Designing a minibinder against a thiamine phosphate synthase/TenI domain-containing protein

The target is a thiamine phosphate synthase/TenI domain-containing protein from a Planctomycetota bacterium, or possibly one domain of it: MVGGTRVTPRLPPPILALSCGQALNLSPTDLVARVEAAVEAGLEGLLLRERGWSDGLLLETARNLRRVLGEGWLGLSDAPHLIRASGADGVHLSHRALTAPEVRKLVGADVAIGISDHRSHPRDDGSDADYCFLSPLHAVQGKEQALGVDRVIAWAGECVLPAWALGGVGPQDLQALRAGGLAGAACLRGLLAQVSPGEALTALRCSWGDD

The starting binder has 69 residues: MKSYIVEETKNFEIKVEPVTVDGEAFFIASVVSKKDKRPLVGLVRKEGDNLEELIKEVRYFLKFLEERR

The two are predicted to dock like this:
Amino acid sequence: MVGGTRVTPRLPPPILALSCGQALNLSPTDLVARVEAAVEAGLEGLLLRERGWSDGLLLETARNLRRVLGEGWLGLSDAPHLIRASGADGVHLSHRALTAPEVRKLVGADVAIGISDHRSHPRDDGSDADYCFLSPLHAVQGKEQALGVDRVIAWAGECVLPAWALGGVGPQDLQALRAGGLAGAACLRGLLAQVSPGEALTALRCSWGDD
Amino acid sequence: MKSYIVEETKNFEIKVEPVTVDGEAFFIASVVSKKDKRPLVGLVRKEGDNLEELIKEVRYFLKFLEERR
């Protein structure tokens, strides 16, 4: 809160892509090219999450992604120190990262801070966060207990933060999630990891709808 | 270019990584958790004569992290 008025930084778009570098074993150059093709098809936001990459590689990739995204939303996972130099709009915090209040002190009021709020590992720092992910929507590799659309919607109704659904999200989910009050969905396997990200994006946008 | 540690405490290190991006030279200075071996916070600056000032700024973050417990 600045001057007694809450500053609301720019939030992710309703369809937010997660980067697929490690998921598809792509070089940073190939990742950027894949994102550029998706932007040509209408992609409006990306969260760069590549846990195995060095800071130098992340910074270089983020600056290239900033360029190809243009006005699109760019976030970095667990890298608040790279926000200013990359031109990113937000930082997303894992359960092992600094808390949102700690990161707010370091990045300031104009950077979006996202958190993941799992029922098994809740984070109690929402006072300084701007949005959250609710997961898992569907089972991934059969290891996780899926919540399903109805429970994610119920959970979102209990959140004070706008929420994006995560975990196996596909086009069949988006209409119900939007009707249930979700702000959007974060997609990896259903978007950038698809054979044709542009066709995948079109299907997701059609399901989410205009307006 | 090779990263190096300029300062450490029981739980944290200050790491400096010189990088070149699009033909421009930068320093990435960060506080790294020894437990997780991952950067937590830091700053990026273009290469110049004020590396010591960059390290001083990052040391402030280190002190902040040590005191949060």
């Amino acid at each position: 809160m600045v001057g007694g008025t809450r500053v609301t930084p720019r939030l992710p778009p309703p369809i937010l892509a997660l980067s697929c570098g490690q998921a598809l074993n792509l070089s940073p150059t190939d990742l950027v090219a894949r994102v550029e093709a998706a932007v040509e098809a209408g992609l409006e936001g990306l969260l760069l999450r590549e846990r195995g990459w060095s800071d130098g590689l992340l910074l270089e990739t983020a600056r290239n992604l900033r360029r190809v995204l243009g006005e699109g939303w760019l976030g970095l996972s667990d890298a608040p120190h790279l926000i200013r130099a990359s031109g990113a709009d937000g930082v997303h915090l894992s359960h092992r990262a600094l808390t949102a209040p700690e990161v707010r002190k370091l990045v300031g009021a104009d950077v979006a801070i996202g958190i993941s709020d799992h029922r098994s590992h809740p984070r109690d720092d929402g006072s300084d966060a701007d949005y959250c992910f609710l997961s898992p929507l569907h089972a991934v590799q059969g290891k996780e207990q899926a919540l399903g659309v109805d429970r994610v919607i119920a959970w979102a109704g209990e959140c004070v933060l706008p929420a994006w659904a995560l975990g196996g999200v596909g086009p069949q989910d988006l209409q119900a999630l939007r009707a249930g009050g979700l702000a959007g969905a974060a997609c990896l396997r259903g978007l950038l990891a698809q054979v044709s990200p542009g066709e995948a994006l079109t299907a997701l946008r059609c399901s989410w709808g205009d307006d | 270019m090779k990263s190096y540690i300029v300062e450490e405490t029981k739980n944290f290190e200050i790491k400096v990584e010189p990088v070149t991006v699009d033909g421009e030279a930068f320093f990435i200075a960060s506080v790294v958790s020894k437990k997780d071996k991952r950067p937590l916070v830091g700053l990026v600056r273009k290469e110049g004569d004020n590396l010591e000032e960059l390290i001083k700024e990052v040391r402030y973050f280190l002190k902040f992290l040590e005191e949060r417990r």

The target site combines helical residues, including Asp55, Leu59, His81, Leu82 and Leu106, with loop residues such as Asp78, Arg96 and Leu98. The binder meets this mix of greasy and polar groups with three strands and a helix. Every structure and outcome here is computed, and none is measured in the laboratory. Each variant makes its swaps in the best design so far and is compared with it.

1. Problem: Is this binder improved by swapping Leu65 to Glu? Solution: It appears not; predicted binding worsens. Leu65, on the binder's helix, rests against target Leu98. The variant has no reliable pose, but a charged carboxylate is probably a poor partner for that hydrophobic side chain.

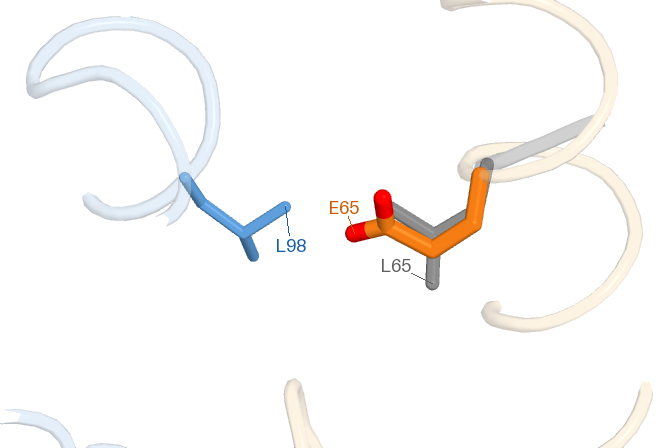
Leu65 to Glu beside target Leu98, with the variant laid onto the earlier pose, the old side chain gray, the new one orange and the target blue. Only one of the repeated predictions is pictured each time, with dashes for its possible hydrogen bonds; some don't hold up in repeat predictions, and the text doesn't count them.

2. Problem: Does Gly42 to Leu improve binding, or is it a liability? Solution: It is predicted to be a major liability. Gly42, on the binder's fourth strand, just grazes target His81. With leucine the binder cannot be placed confidently, which suggests there is little room for a side chain here.

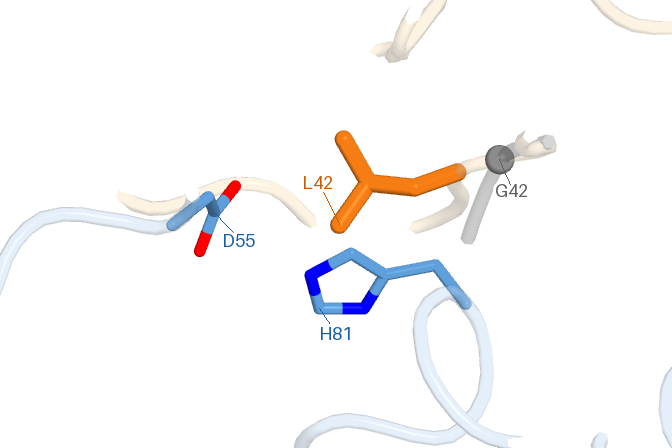
Gly42 to Leu, with target Asp55 and His81.

3. Problem: What do Ser30 to Tyr and Arg68 to Phe do to affinity? Solution: They lower predicted affinity sharply. Ser30, on the binder's third strand, brushes target Asp55 and His81, while Arg68 on its helix forms a salt bridge with target Glu102. No dependable pose emerges, and either new ring could be responsible.

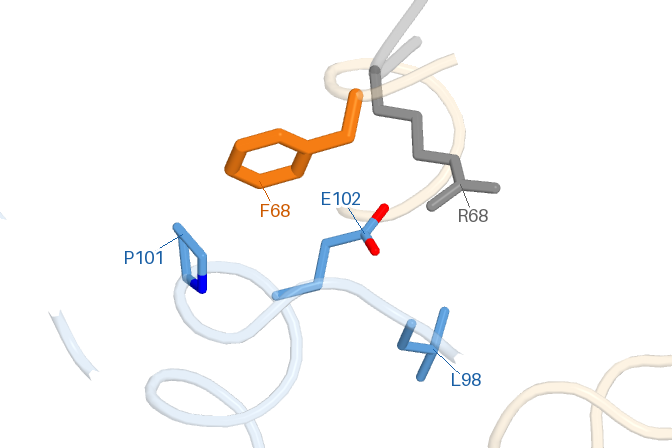
Arg68 to Phe, with target Leu98, Pro101 and Glu102.

4. Problem: Would Val41 to Thr be considered an affinity-maturing change? Solution: Yes, predicted affinity rises, and the swap is carried forward. On the binder's fourth strand, valine sits against target Leu106; the similarly sized threonine lightly touches target His81, Leu98 and Leu106. Elsewhere, binder Val21 gains contact with target Leu59, and binder Arg38 forms a salt bridge with target Asp78. The benefit may come from a small shift in how the sheet sits.

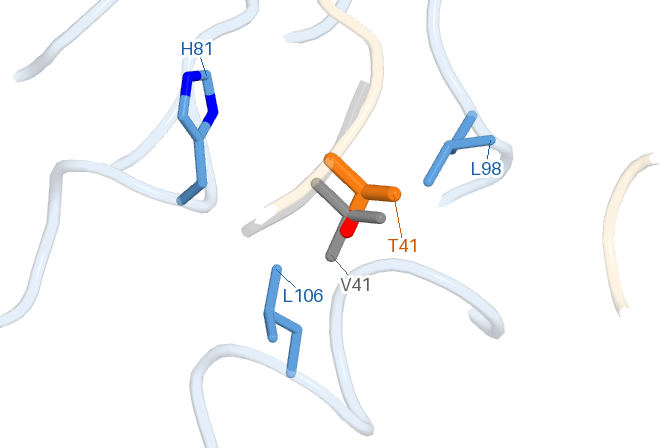
Val41 to Thr, with target His81, Leu98 and Leu106.

5. Problem: Is the binder improved by Gly42 to Ser together with Arg68 to Asn? Solution: It appears not; modelled binding is far worse, and the pose is uncertain. Even serine may crowd target His81, while asparagine cannot keep the salt bridge to target Glu102. The two effects cannot be separated.

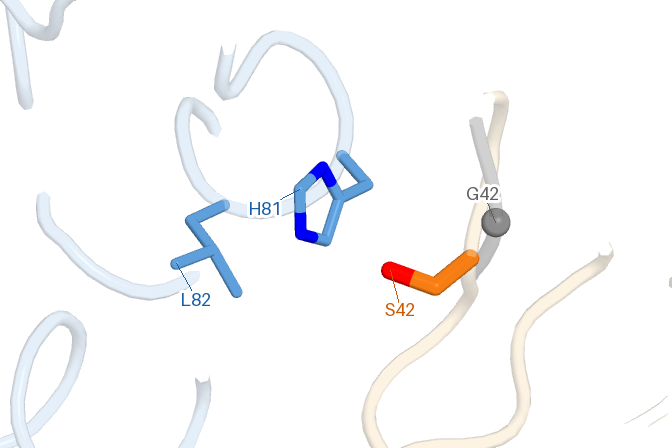
Gly42 to Ser, with target His81 and Leu82.

6. Problem: Does Ile28 to Ser help binding, or is it a liability? Solution: It is a severe liability in the prediction. Ile28, on the binder's third strand, nestles against target Asp55, Leu59 and Leu82. No trustworthy pose remains, probably because small, polar serine cannot cover the two leucines.

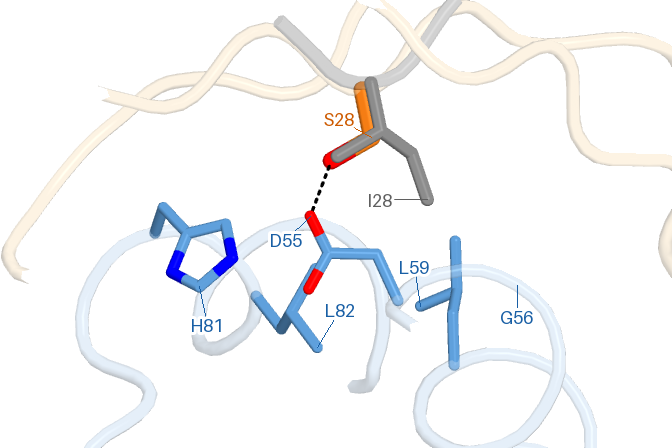
Ile28 to Ser, with target Asp55, Leu59, Leu82 and their neighbours.

7. Problem: What do Lys56 to Arg and Arg68 to Lys do to affinity? Solution: Nothing meaningful; computed affinity holds steady, and the variant is set aside. Both swaps conserve positive charge on the binder's helix. Position 56 makes no lasting target contact either way, and Lys68 keeps the salt bridge to target Glu102, though binder Phe64 loses contact with that glutamate.

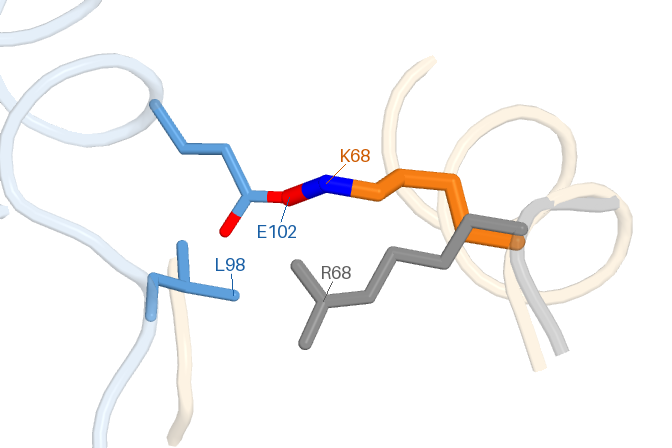
Arg68 to Lys, with target Leu98 and Glu102.

8. Problem: Would Glu17 to Lys count as affinity maturation? Solution: No, it badly erodes predicted affinity. Glu17, on the binder's second strand, hydrogen-bonds to the backbone of target Gly56. Lysine cannot accept such a bond, which may explain why the variant finds no convincing pose.

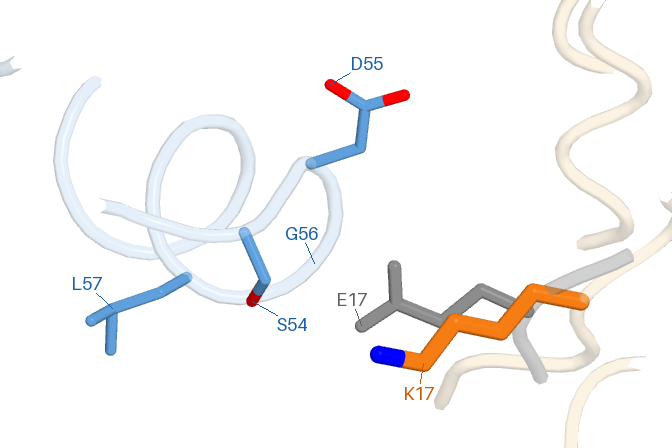
Glu17 to Lys, with target Ser54, Asp55, Gly56 and Leu57.

9. Problem: Is the binder improved by Arg38 to Phe? Solution: It appears so; predicted binding strengthens, and Phe38 joins Thr41 in the best design so far. Arg38, on the binder's fourth strand, pairs with target Asp78 but also presses against the like charge of target Arg96. Phenylalanine lies against target Asp78, Arg96 and Ala97. Relief from repulsion, together with the ring's packing, plausibly outweighs the lost salt bridge.

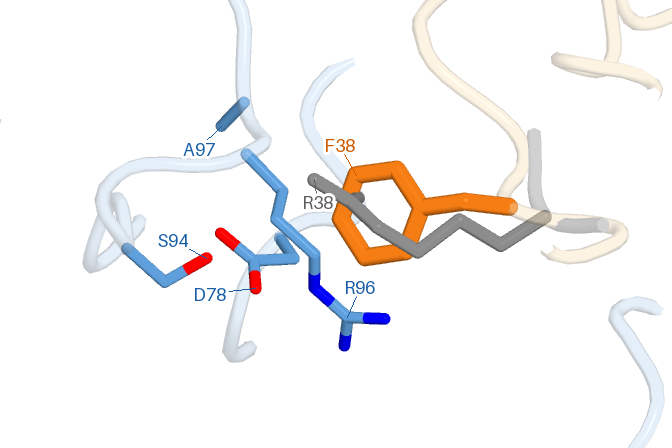
Arg38 to Phe, with target Asp78, Ser94, Arg96 and Ala97.

10. Problem: Do Glu17 to Ser and Glu24 to Phe improve binding, or are they a liability? Solution: Together they are a large predicted liability. Binder position 17 loses its hydrogen bond to target Gly56, and position 24, on the third strand, loses a glancing contact with target Arg63. Neither replacement engages the target consistently. The hydrogen bond seems the greater loss, but this variant does not isolate it.

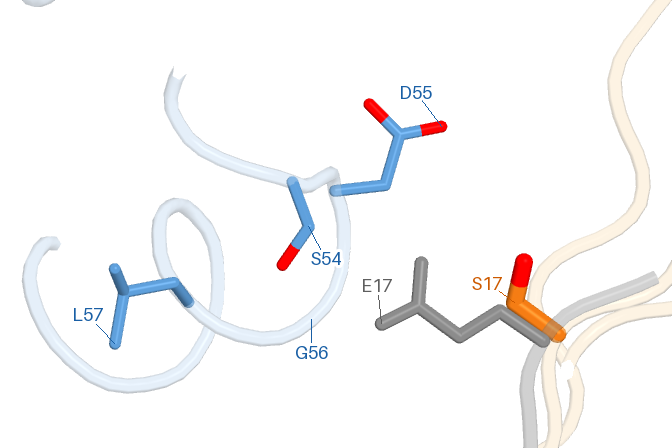
Glu17 to Ser, with target Ser54 through Leu57.

11. Problem: What does Arg68 to Tyr do to the binder's affinity? Solution: It lowers modelled affinity greatly. Tyrosine gives up the salt bridge to target Glu102 and finds no stable target partner. Binder Arg69 takes over that bridge, however, so the contacts do not explain the size of the drop.

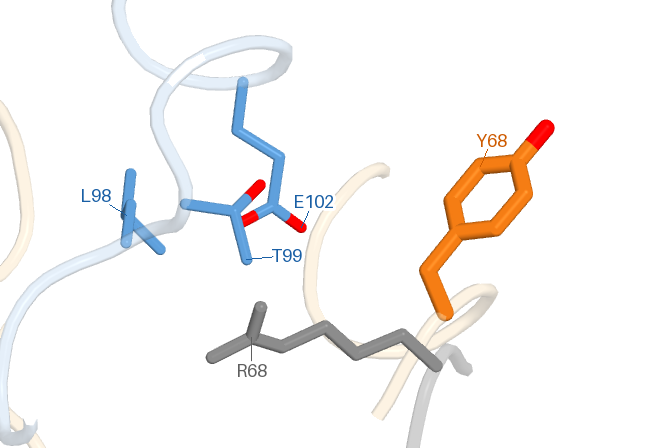
Arg68 to Tyr, with target Leu98, Thr99 and Glu102.

12. Problem: Would Asp36 to Trp be an affinity-maturing change? Solution: No, expected affinity falls steeply. Asp36, in a binder loop, forms a salt bridge with target Arg96, whereas tryptophan leans on target Arg96 and Ala97. Binder Phe38 leaves target Asp78 and Arg96 for His95, and binder Glu17 nears the like charge of target Asp55. A new hydrogen bond from binder Arg68 to the backbone of target Ala97 apparently cannot offset these disturbances.

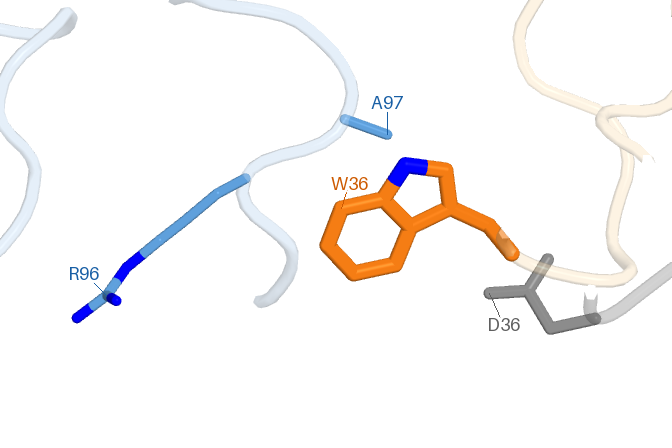
Asp36 to Trp, with target Arg96 and Ala97 and the old binder laid onto the new pose.

13. Problem: Is the binder improved by Thr41 to His? Solution: It appears not; predicted binding worsens. Histidine makes fuller contact with target His81 and Leu106 than threonine does, and binder Glu17 gains a hydrogen bond to target Ser54. These gains leave the result unexplained, though the position may prefer a compact side chain.

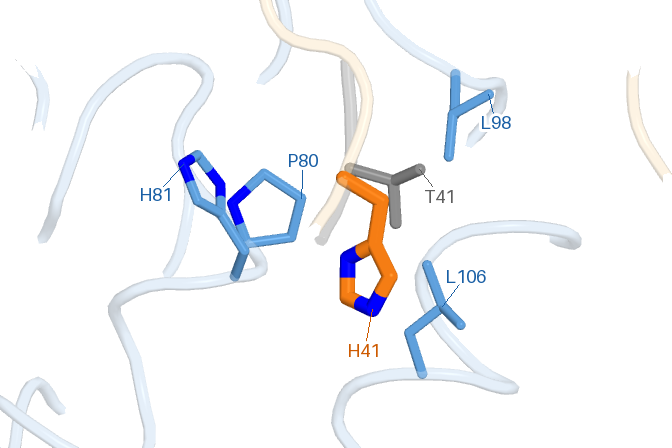
Thr41 to His, with target Pro80, His81, Leu98 and Leu106.

14. Problem: Does Glu17 to Leu improve binding, or is it a liability? Solution: It is computed to be a serious liability, with no reliable pose. Leucine's hydrocarbon side chain cannot hydrogen-bond to target Gly56, again suggesting that this backbone contact helps anchor the binder.

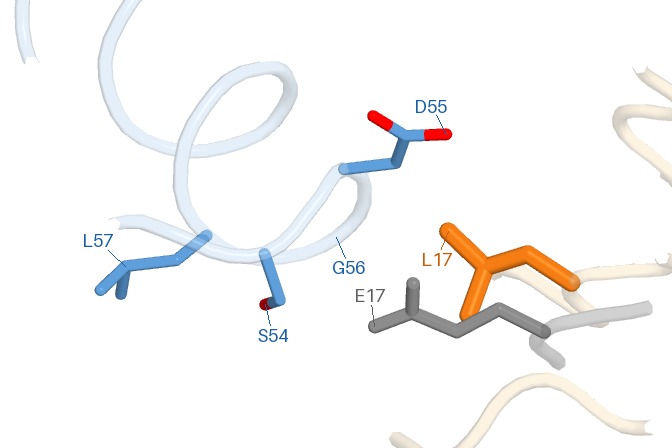
Glu17 to Leu, with target Ser54 through Leu57.

15. Problem: What do Ser30 to Ala and Arg68 to Lys do to affinity? Solution: They raise predicted affinity, and both are carried forward. Binder Ser30 hydrogen-bonds to target Asp55 at this stage, whereas alanine only skims target Asp55 and His81. Binder Lys68 loses arginine's bridge to target Glu102 and has no persistent target contact. Losing two polar interactions does not explain a gain. Lys68 also appears in the neutral variant 7, but with a different partner swap and background, so neither swap earns sole credit.

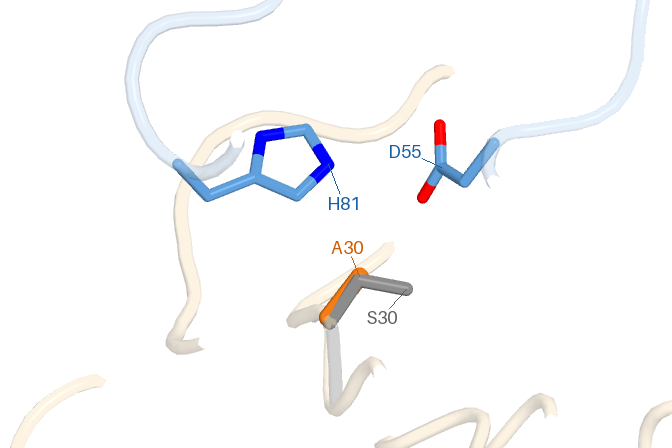
Ser30 to Ala, with target Asp55 and His81.

16. Problem: Would Leu40 to Val mature affinity? Solution: No, it erodes predicted affinity. Leu40, on the binder's fourth strand, spans target Ala97 and Leu98, while the shorter valine reaches only Leu98. Binder Phe38 also loses target Ala97. Thinner coverage of this loop seems to outweigh new contacts from binder Pro39 to target Asp55 and from binder Phe64 to target Glu102.

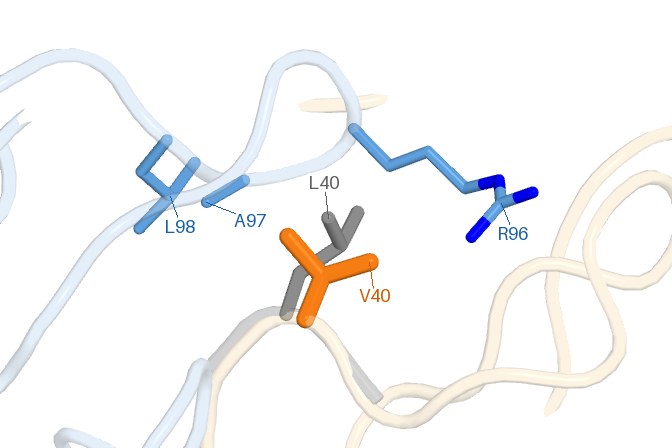
Leu40 to Val, with target Arg96, Ala97 and Leu98.

17. Problem: Is the binder improved by Glu17 to Asn? Solution: It appears not; computed binding is much worse. Asparagine merely brushes target Gly56 without the hydrogen bond, and binder Leu40 slips off target Ala97. Polarity alone seems insufficient without glutamate's reach or charge.

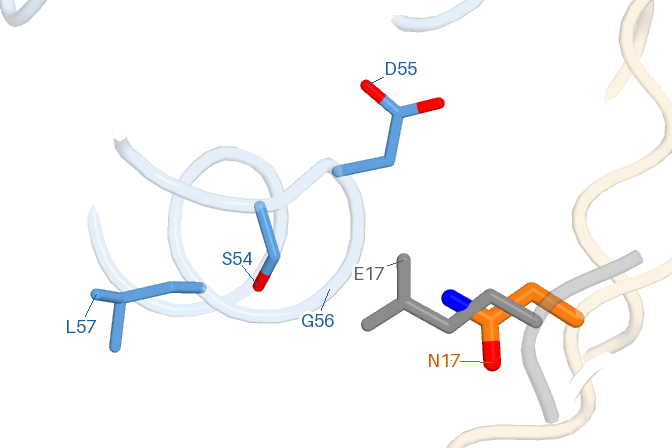
Glu17 to Asn, with target Ser54 through Leu57.

The best design overall is variant 15, which carries Ser30 to Ala, Arg38 to Phe, Val41 to Thr and Arg68 to Lys. Its interface is modelled with confidence, and it is predicted to bind far better than the start.

Its sequence is: MKSYIVEETKNFEIKVEPVTVDGEAFFIAAVVSKKDKFPLTGLVRKEGDNLEELIKEVRYFLKFLEEKR

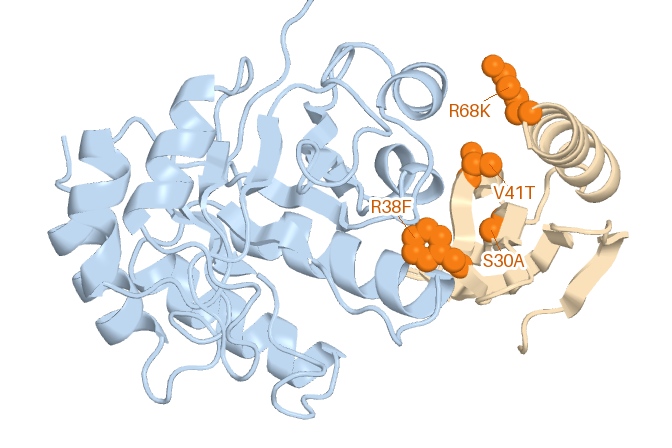
The final complex, with the target pale blue, the binder pale orange and the side chains that differ from the start as orange spheres.

What does this target want from a binder? The predictions favor hydrophobic coverage of its leucines: binder Ile28 on target Leu59 and Leu82, binder Leu40 and Leu65 on target Leu98, and binder Phe61, whose role is untested, on target Leu106. They also favor two acidic anchors, binder Glu17 at the backbone of target Gly56 and binder Asp36 at target Arg96. Next to that arginine, an uncharged phenylalanine at binder position 38 fares better than a second arginine.

Around target His81, the predictions favor small binder residues: glycine at 42, threonine at 41 and alanine at 30, the last supported only together with Lys68. They argue against adding bulk there, replacing Glu17, shortening Leu40, making positions 28 or 65 polar, or putting aromatic rings at 36 or 68.